# Shaping a minibinder against Vps29

A lysine on a loop of the target is touched by both helices of the starting binder, an 89-residue miniprotein. The target is vacuolar protein sorting-associated protein 29 (Vps29) from Pichiaceae.

Target sequence: MLILALADLYVPERATDLPKQFKKLLQPNGKINKVVCLGNTGSSKLVKEYLESLTNDKSNFHMVRGETDTDVTLPQSLVLTVDNLKIGIINGFQVVPKTDALSLLNHARMMDADILISGGTHRVEAYTLDGKFFVNPGTATGAFTTDSLEPVDTSFCLLEVVNNTCTLYLYTLVDGDVKIDKLVYSKDSV

Starting binder: QERNEVYNPKDRGGNIKYVKRTTFTPEEGIEILAQLRMRSVIENAREKGNKENAEEEMKEIQEITNVKLQELKEEKEEKKKRKKKKKKQ

Structure prediction before any mutation:
Amino acid sequence: MLILALADLYVPERATDLPKQFKKLLQPNGKINKVVCLGNTGSSKLVKEYLESLTNDKSNFHMVRGETDTDVTLPQSLVLTVDNLKIGIINGFQVVPKTDALSLLNHARMMDADILISGGTHRVEAYTLDGKFFVNPGTATGAFTTDSLEPVDTSFCLLEVVNNTCTLYLYTLVDGDVKIDKLVYSKDSV
Amino acid sequence: QERNEVYNPKDRGGNIKYVKRTTFTPEEGIEILAQLRMRSVIENAREKGNKENAEEEMKEIQEITNVKLQELKEEKEEKKKRKKKKKKQ
């Protein structure tokens, strides 16, 4: 199963659109099984429609609420069961500081998740802790954050899940070029 | 699987492990995405037995991939020819 995860777009409030380099990669109807948006997307209906179009079925578009989202009907968390893996999804505003690994671990445990995808920091992160995989896709648009003056990571990630294995592909925009990193996580292999 | 979650004191916050990363070029990244999409198409065809649709979808993926690779090649050639020093901030 192929999953796109992205976060913190802030369109149009902090960015005009996704970078052209990302939009060239992420074509509509592009055979992505699920799209997961971690919230803080902004008020652009066009951007939301674009994200929905990246899968062939709206039921495969999933969104959680971030602290700036005005749609109160959005869930604050989701758990997706994919093959042998449970994938927890939150924005990350629930955690103070948003980077605190022990607090993220506590959320993953409460959700019974093997993988926790969290955002809100606008910086890429991928690590294991207590046999669980923690992923932050950064910001898909390069939107600034008010929490730090440090540079943001303009990025998204793809997860390929097969049985108990997740292969993570991190796509980061660096000086106009897309850099790709591959990481592998297997449940019970840690 | 639940057995591994029972006990590992080294993973309690102080034992964060950064997973090894393999880095790829922009060209390889375009090809990786194409491979991921093609695997999804093949798996759906096996489950549904729809070979004709799968062949058309894989052809479409290959065509898109070839266009993106050509665009990237042209962008790199333009960067080499310039004028890059006159690029604004």

All structures and binding outcomes here are computed, and none has been measured. Each mutant is compared with the baseline, the best binder so far.

## The first helix

We begin with glutamine in place of Arg37, which hydrogen-bonds to the backbone of target Leu25 and Gly30 and lies against that lysine, Lys31. One would expect this mutant to bind much more tightly. Gln37 still touches target Lys31, and binder Glu60 gains a salt bridge to it. Removing a positive charge beside the lysine probably helps. This mutant becomes the baseline.

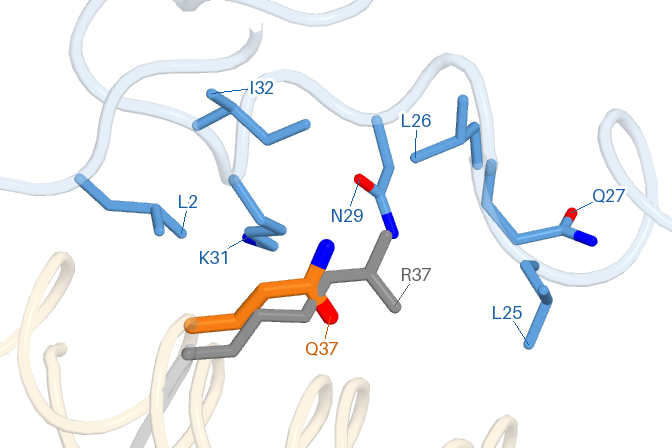
Glutamine (orange) in place of Arg37 (gray), with target residues in blue, including Leu25, Gln27 and Lys31. Only one of the repeated predictions is pictured each time, with dashes for its possible hydrogen bonds; the text follows the consensus of the predictions, so the two can differ.

Next come phenylalanine in place of Leu36 and arginine in place of Lys48. Leu36 rests on target Leu2, Leu158, Glu160 and Tyr169, while Lys48 grazes target Asn56. The pair is predicted to fall far below the baseline. No reliable bound arrangement emerges, so crowding by the ring is only a guess.

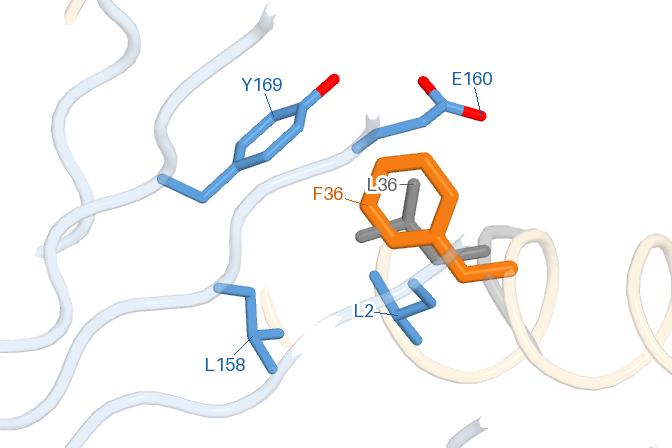
Phenylalanine in place of Leu36, with target Leu2, Leu158, Glu160 and Tyr169.

## The strand and its neighbours

Consider leucine in place of Thr23, which touches target Lys179 and hydrogen-bonds to target Asp181. The predicted outcome is a steep decline in binding. Leucine merely leans on the aspartate, suggesting that threonine's hydroxyl, and perhaps its preference for strands, matters here.

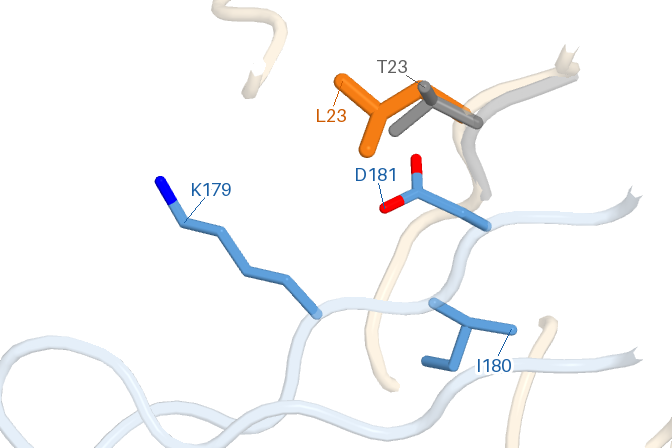
Leucine in place of Thr23, with target Lys179, Ile180 and Asp181.

Now take methionine in place of Arg21, which lies on target Asp181 and Leu183, with glutamine in place of Glu75, which brushes target Lys24. Together they give a lower predicted affinity. Both new residues keep those contacts, though binder Ile16 leaves target Ala101. Each mutation removes a charge near an opposite one, so either could be responsible.

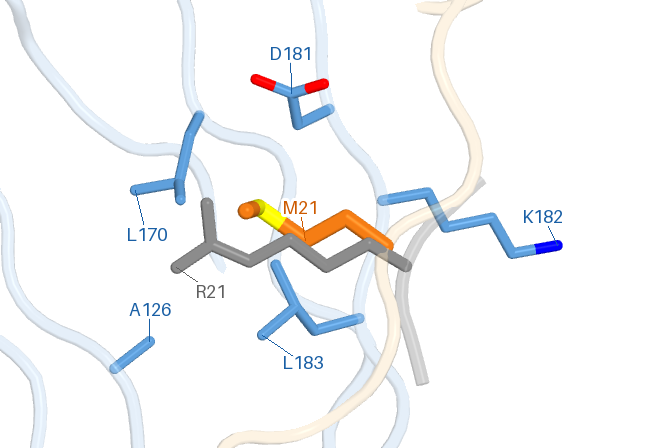
Methionine in place of Arg21, with target Asp181, Lys182 and Leu183.

Another mutant has glutamate in place of Phe24 and leucine in place of Glu57. Phe24 pairs its backbone with target Ile180 and covers both Ile180 and Lys182; Glu57 forms a salt bridge with target Lys31. We would expect much weaker binding. The backbone pairing, ring packing and salt bridge all vanish, and the cost cannot be divided between the mutations.

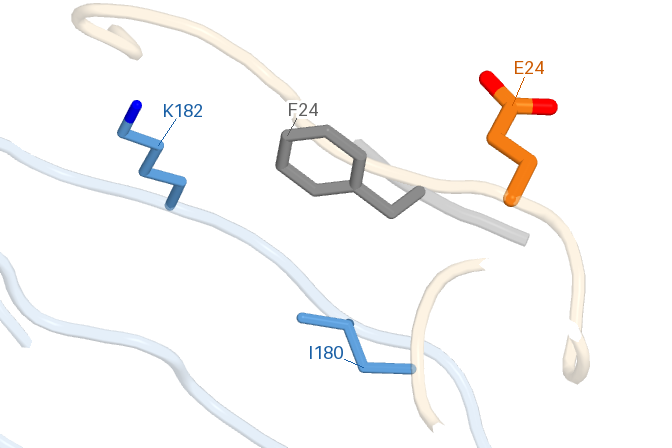
Glutamate in place of Phe24, with target Ile180 and Lys182.

## The second helix

The same salt bridge is involved with arginine in place of Glu57, here alongside histidine in place of Glu71, which barely reaches target Lys24. This pair underperforms the baseline in prediction. Arg57 hydrogen-bonds to the backbone of target Gly30 but brings positive charge close to Lys31, and His71 makes no lasting contact. Both mutants at position 57 lose the salt bridge, a plausible but unisolated cause.

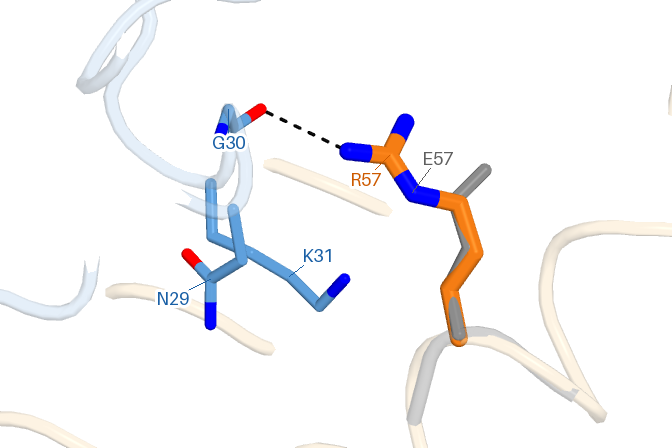
Arginine in place of Glu57, with target Asn29, Gly30 and Lys31.

Take serine in place of Lys68, which touches target Leu25 and hydrogen-bonds to its backbone. Computed binding is about unchanged. Serine only skims target Lys24, so the lysine's contacts seem dispensable. The baseline keeps Lys68.

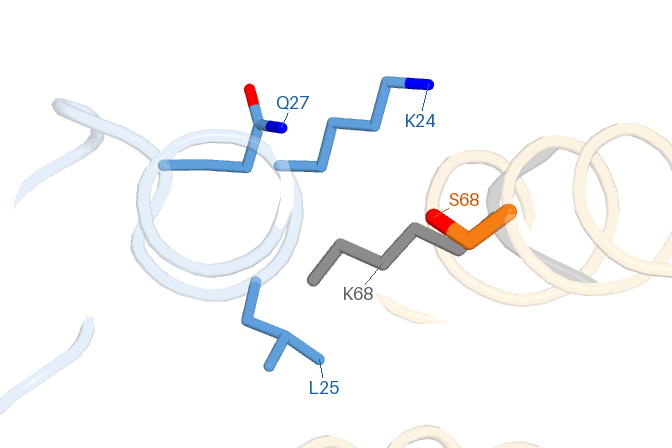
Serine in place of Lys68, with target Lys24, Leu25 and Gln27.

## The long loop and the first helix

Now consider valine in place of Ile16, a loop residue touching target Ala101 and Tyr127, with methionine in place of Leu33, a helix residue touching target Leu25. The pair improves the predicted affinity. Val16 sits on target Tyr127 and Leu129, while Met33 reaches target Leu25, Leu26, Phe156, Leu158 and Tyr171. Binder Gln37 also gains hydrogen bonds to the backbone of target Leu26 and Gln27. Flexible methionine may fill this hydrophobic pocket better, although neither mutation is tested alone. Both enter the baseline.

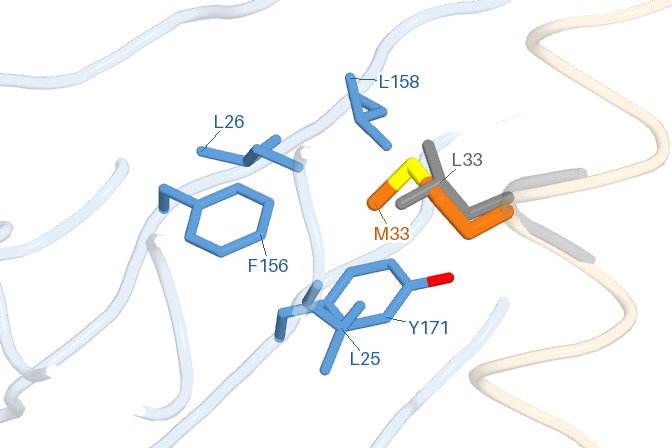
Methionine in place of Leu33, with target Leu25, Leu26, Phe156, Leu158 and Tyr171.

The next mutant carries lysine in place of Arg21, on target Asp181 and Leu183, and glutamate in place of Ser40, which touches target Leu2 and hydrogen-bonds to target Asn33 and the Lys31 backbone. It is expected to bind far more weakly. Glu40 trades those bonds for one to the backbone of target Met1 and approaches target Glu160. Lys21 keeps its packing but nears target Lys179. Either meeting of like charges could hurt.

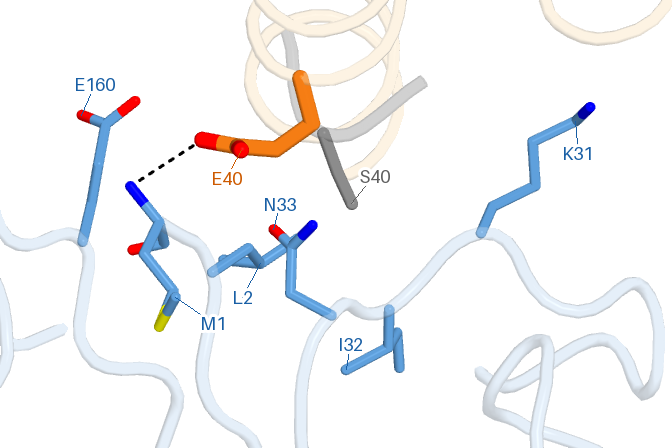
Glutamate in place of Ser40, with target Met1, Leu2, Lys31, Asn33 and Glu160.

Then comes phenylalanine in place of Tyr7, a loop residue with no steady target contact. The modelled result is a large decline. Phe7 grazes target Glu125, binder Tyr18 loses its hydrogen bond to that glutamate, and binder Gln37 loses its bonds to the target backbone. The missing hydroxyl may have supported the loop's shape.

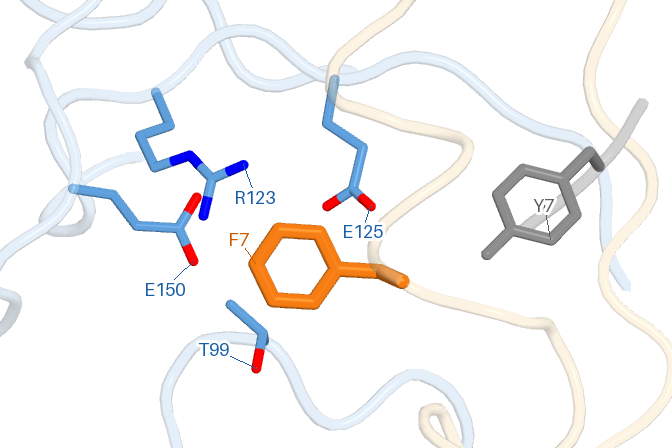
Phenylalanine in place of Tyr7, with the old binder laid onto the new pose, and target Thr99, Arg123, Glu125 and Glu150.

## Along both helices

Consider glutamate in place of Pro26, which brushes target Val178 and Ile180, with valine in place of Ile64, which rests on target Gln27 and Pro28. Predicted affinity is roughly conserved. Val64 keeps its contacts, while Glu26 hydrogen-bonds to the backbone of target Val178 but nears the like-charged Asp177, effects that may cancel. Neither mutation is carried forward.

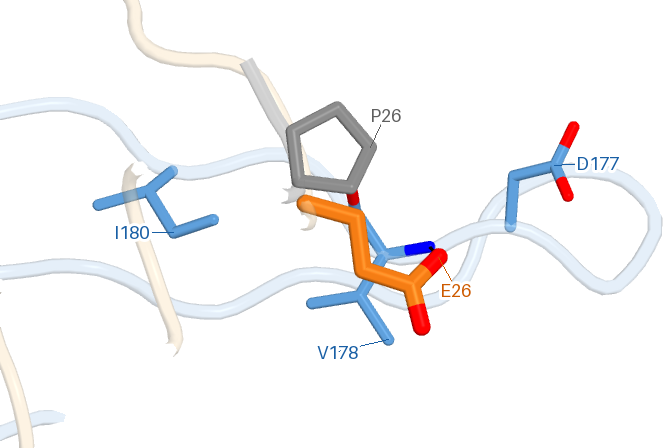
Glutamate in place of Pro26, with target Asp177, Val178 and Ile180.

With valine in place of Ala54, we change a second-helix residue that has no steady target contact. One would expect weaker binding. Valine makes no lasting contact either, yet binder Met33 and Gln37 both lose touch with target Leu26. The branched side chain may disturb the binder's helices.

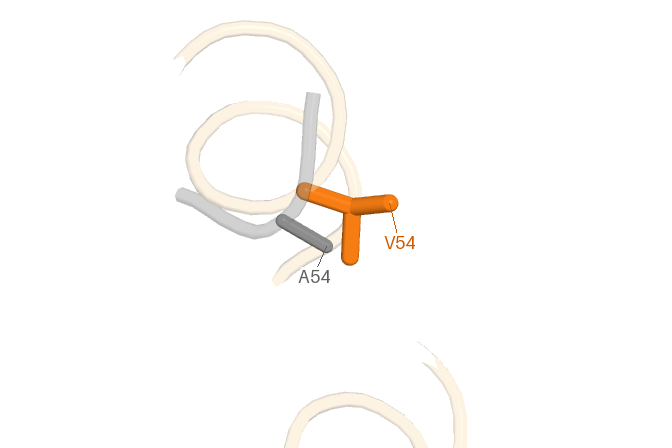
Valine in place of Ala54, with no target residue close enough to draw.

Next is valine in place of Ile61, which lies against target Pro28 and Lys31. This mutant is predicted to trail the baseline. Valine keeps the lysine but misses the proline, and binder Gln37 loses its bonds to the target backbone. Isoleucine's extra carbon probably helps seat the binder on this loop.

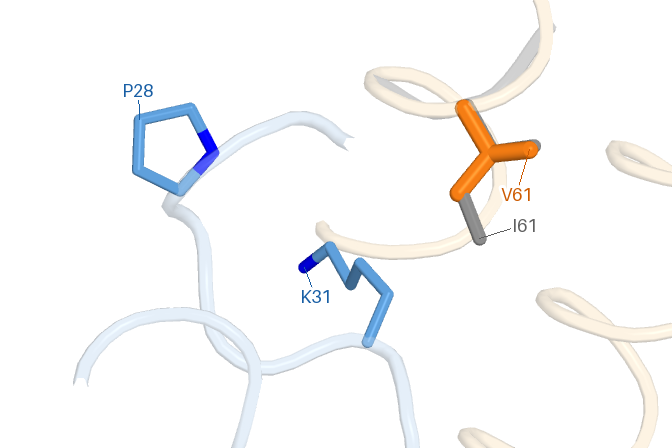
Valine in place of Ile61, with target Pro28 and Lys31.

Now take arginine in place of Leu36, on target Leu2, Glu160 and Tyr169, with phenylalanine in place of Glu60, which touches target Pro28 and forms a salt bridge with Lys31. The computed outcome is a sharp drop in binding. Arg36 keeps its neighbours and adds a salt bridge to target Glu160, but Phe60 has no steady contact. Position 36 may dislike larger residues, or the lost bridge to Lys31 may dominate.

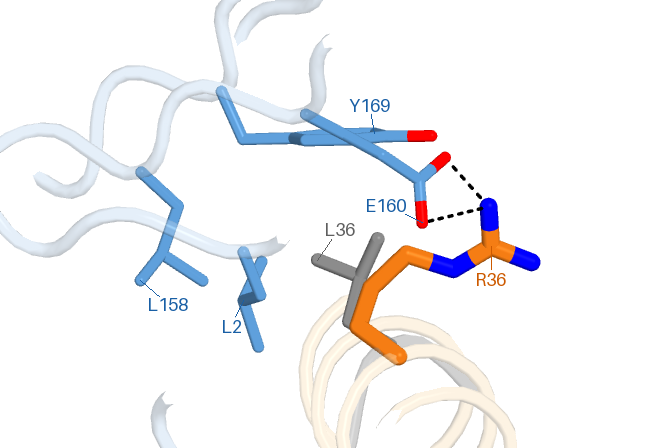
Arginine in place of Leu36, with target Leu2, Leu158, Glu160 and Tyr169.

Consider methionine in place of Thr25, which sits just before the first helix and grazes target Ile180. It gives a much lower predicted affinity. Methionine grazes the same residue, so local contacts explain little, though binder Met33 and Gln37 lose contacts further along. Threonine often caps the start of a helix, and losing such a cap could shift this one.

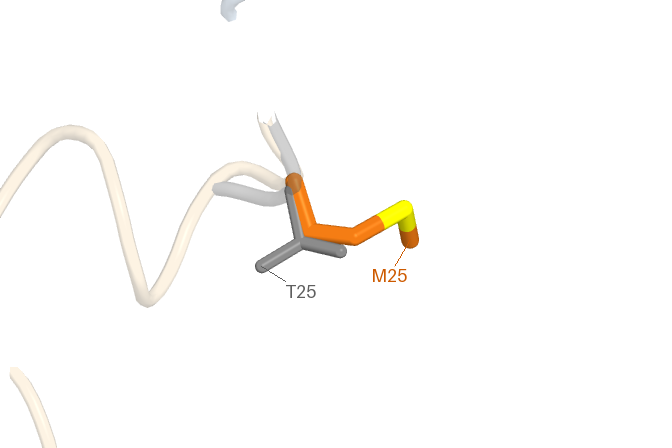
Methionine in place of Thr25, with no target residue close enough to draw.

## What the target wants

The best design has valine in place of Ile16, methionine in place of Leu33 and glutamine in place of Arg37. It is predicted to bind far better than the starting binder.

Final binder: QERNEVYNPKDRGGNVKYVKRTTFTPEEGIEIMAQLQMRSVIENAREKGNKENAEEEMKEIQEITNVKLQELKEEKEEKKKRKKKKKKQ

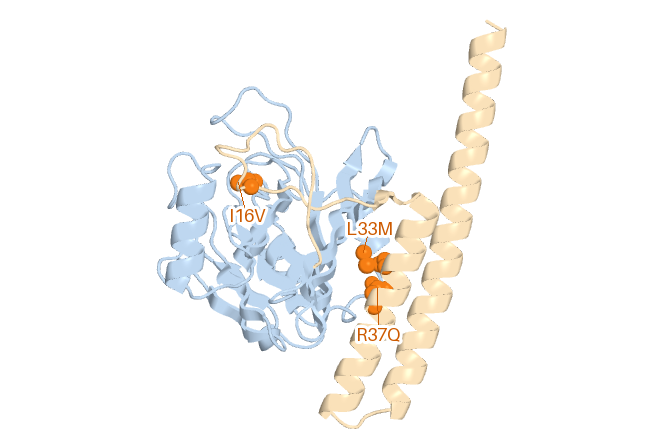
The whole final complex, with the target pale blue, the binder pale orange and the changed side chains as orange spheres.

Around target Lys31, the predictions favor neutral, polar Gln37, acidic Glu57 and Glu60, and hydrophobic Ile61 on the binder. Along the first helix, they favor flexible Met33 in the hydrophobic pocket, Leu36 beside it and small, polar Ser40. At the strand, they favor Thr23's hydroxyl and Phe24's ring, with Arg21 and Val16 in the preceding loop. Several of these preferences rest on paired mutations and remain tentative.

Binder positions 26, 64 and 68 appear more tolerant. The predictions argue against adding positive charge beside target Lys31, giving up the salt bridges to it, or assuming that binder residues with little target contact, such as Tyr7, Thr25 and Ala54, are free to change.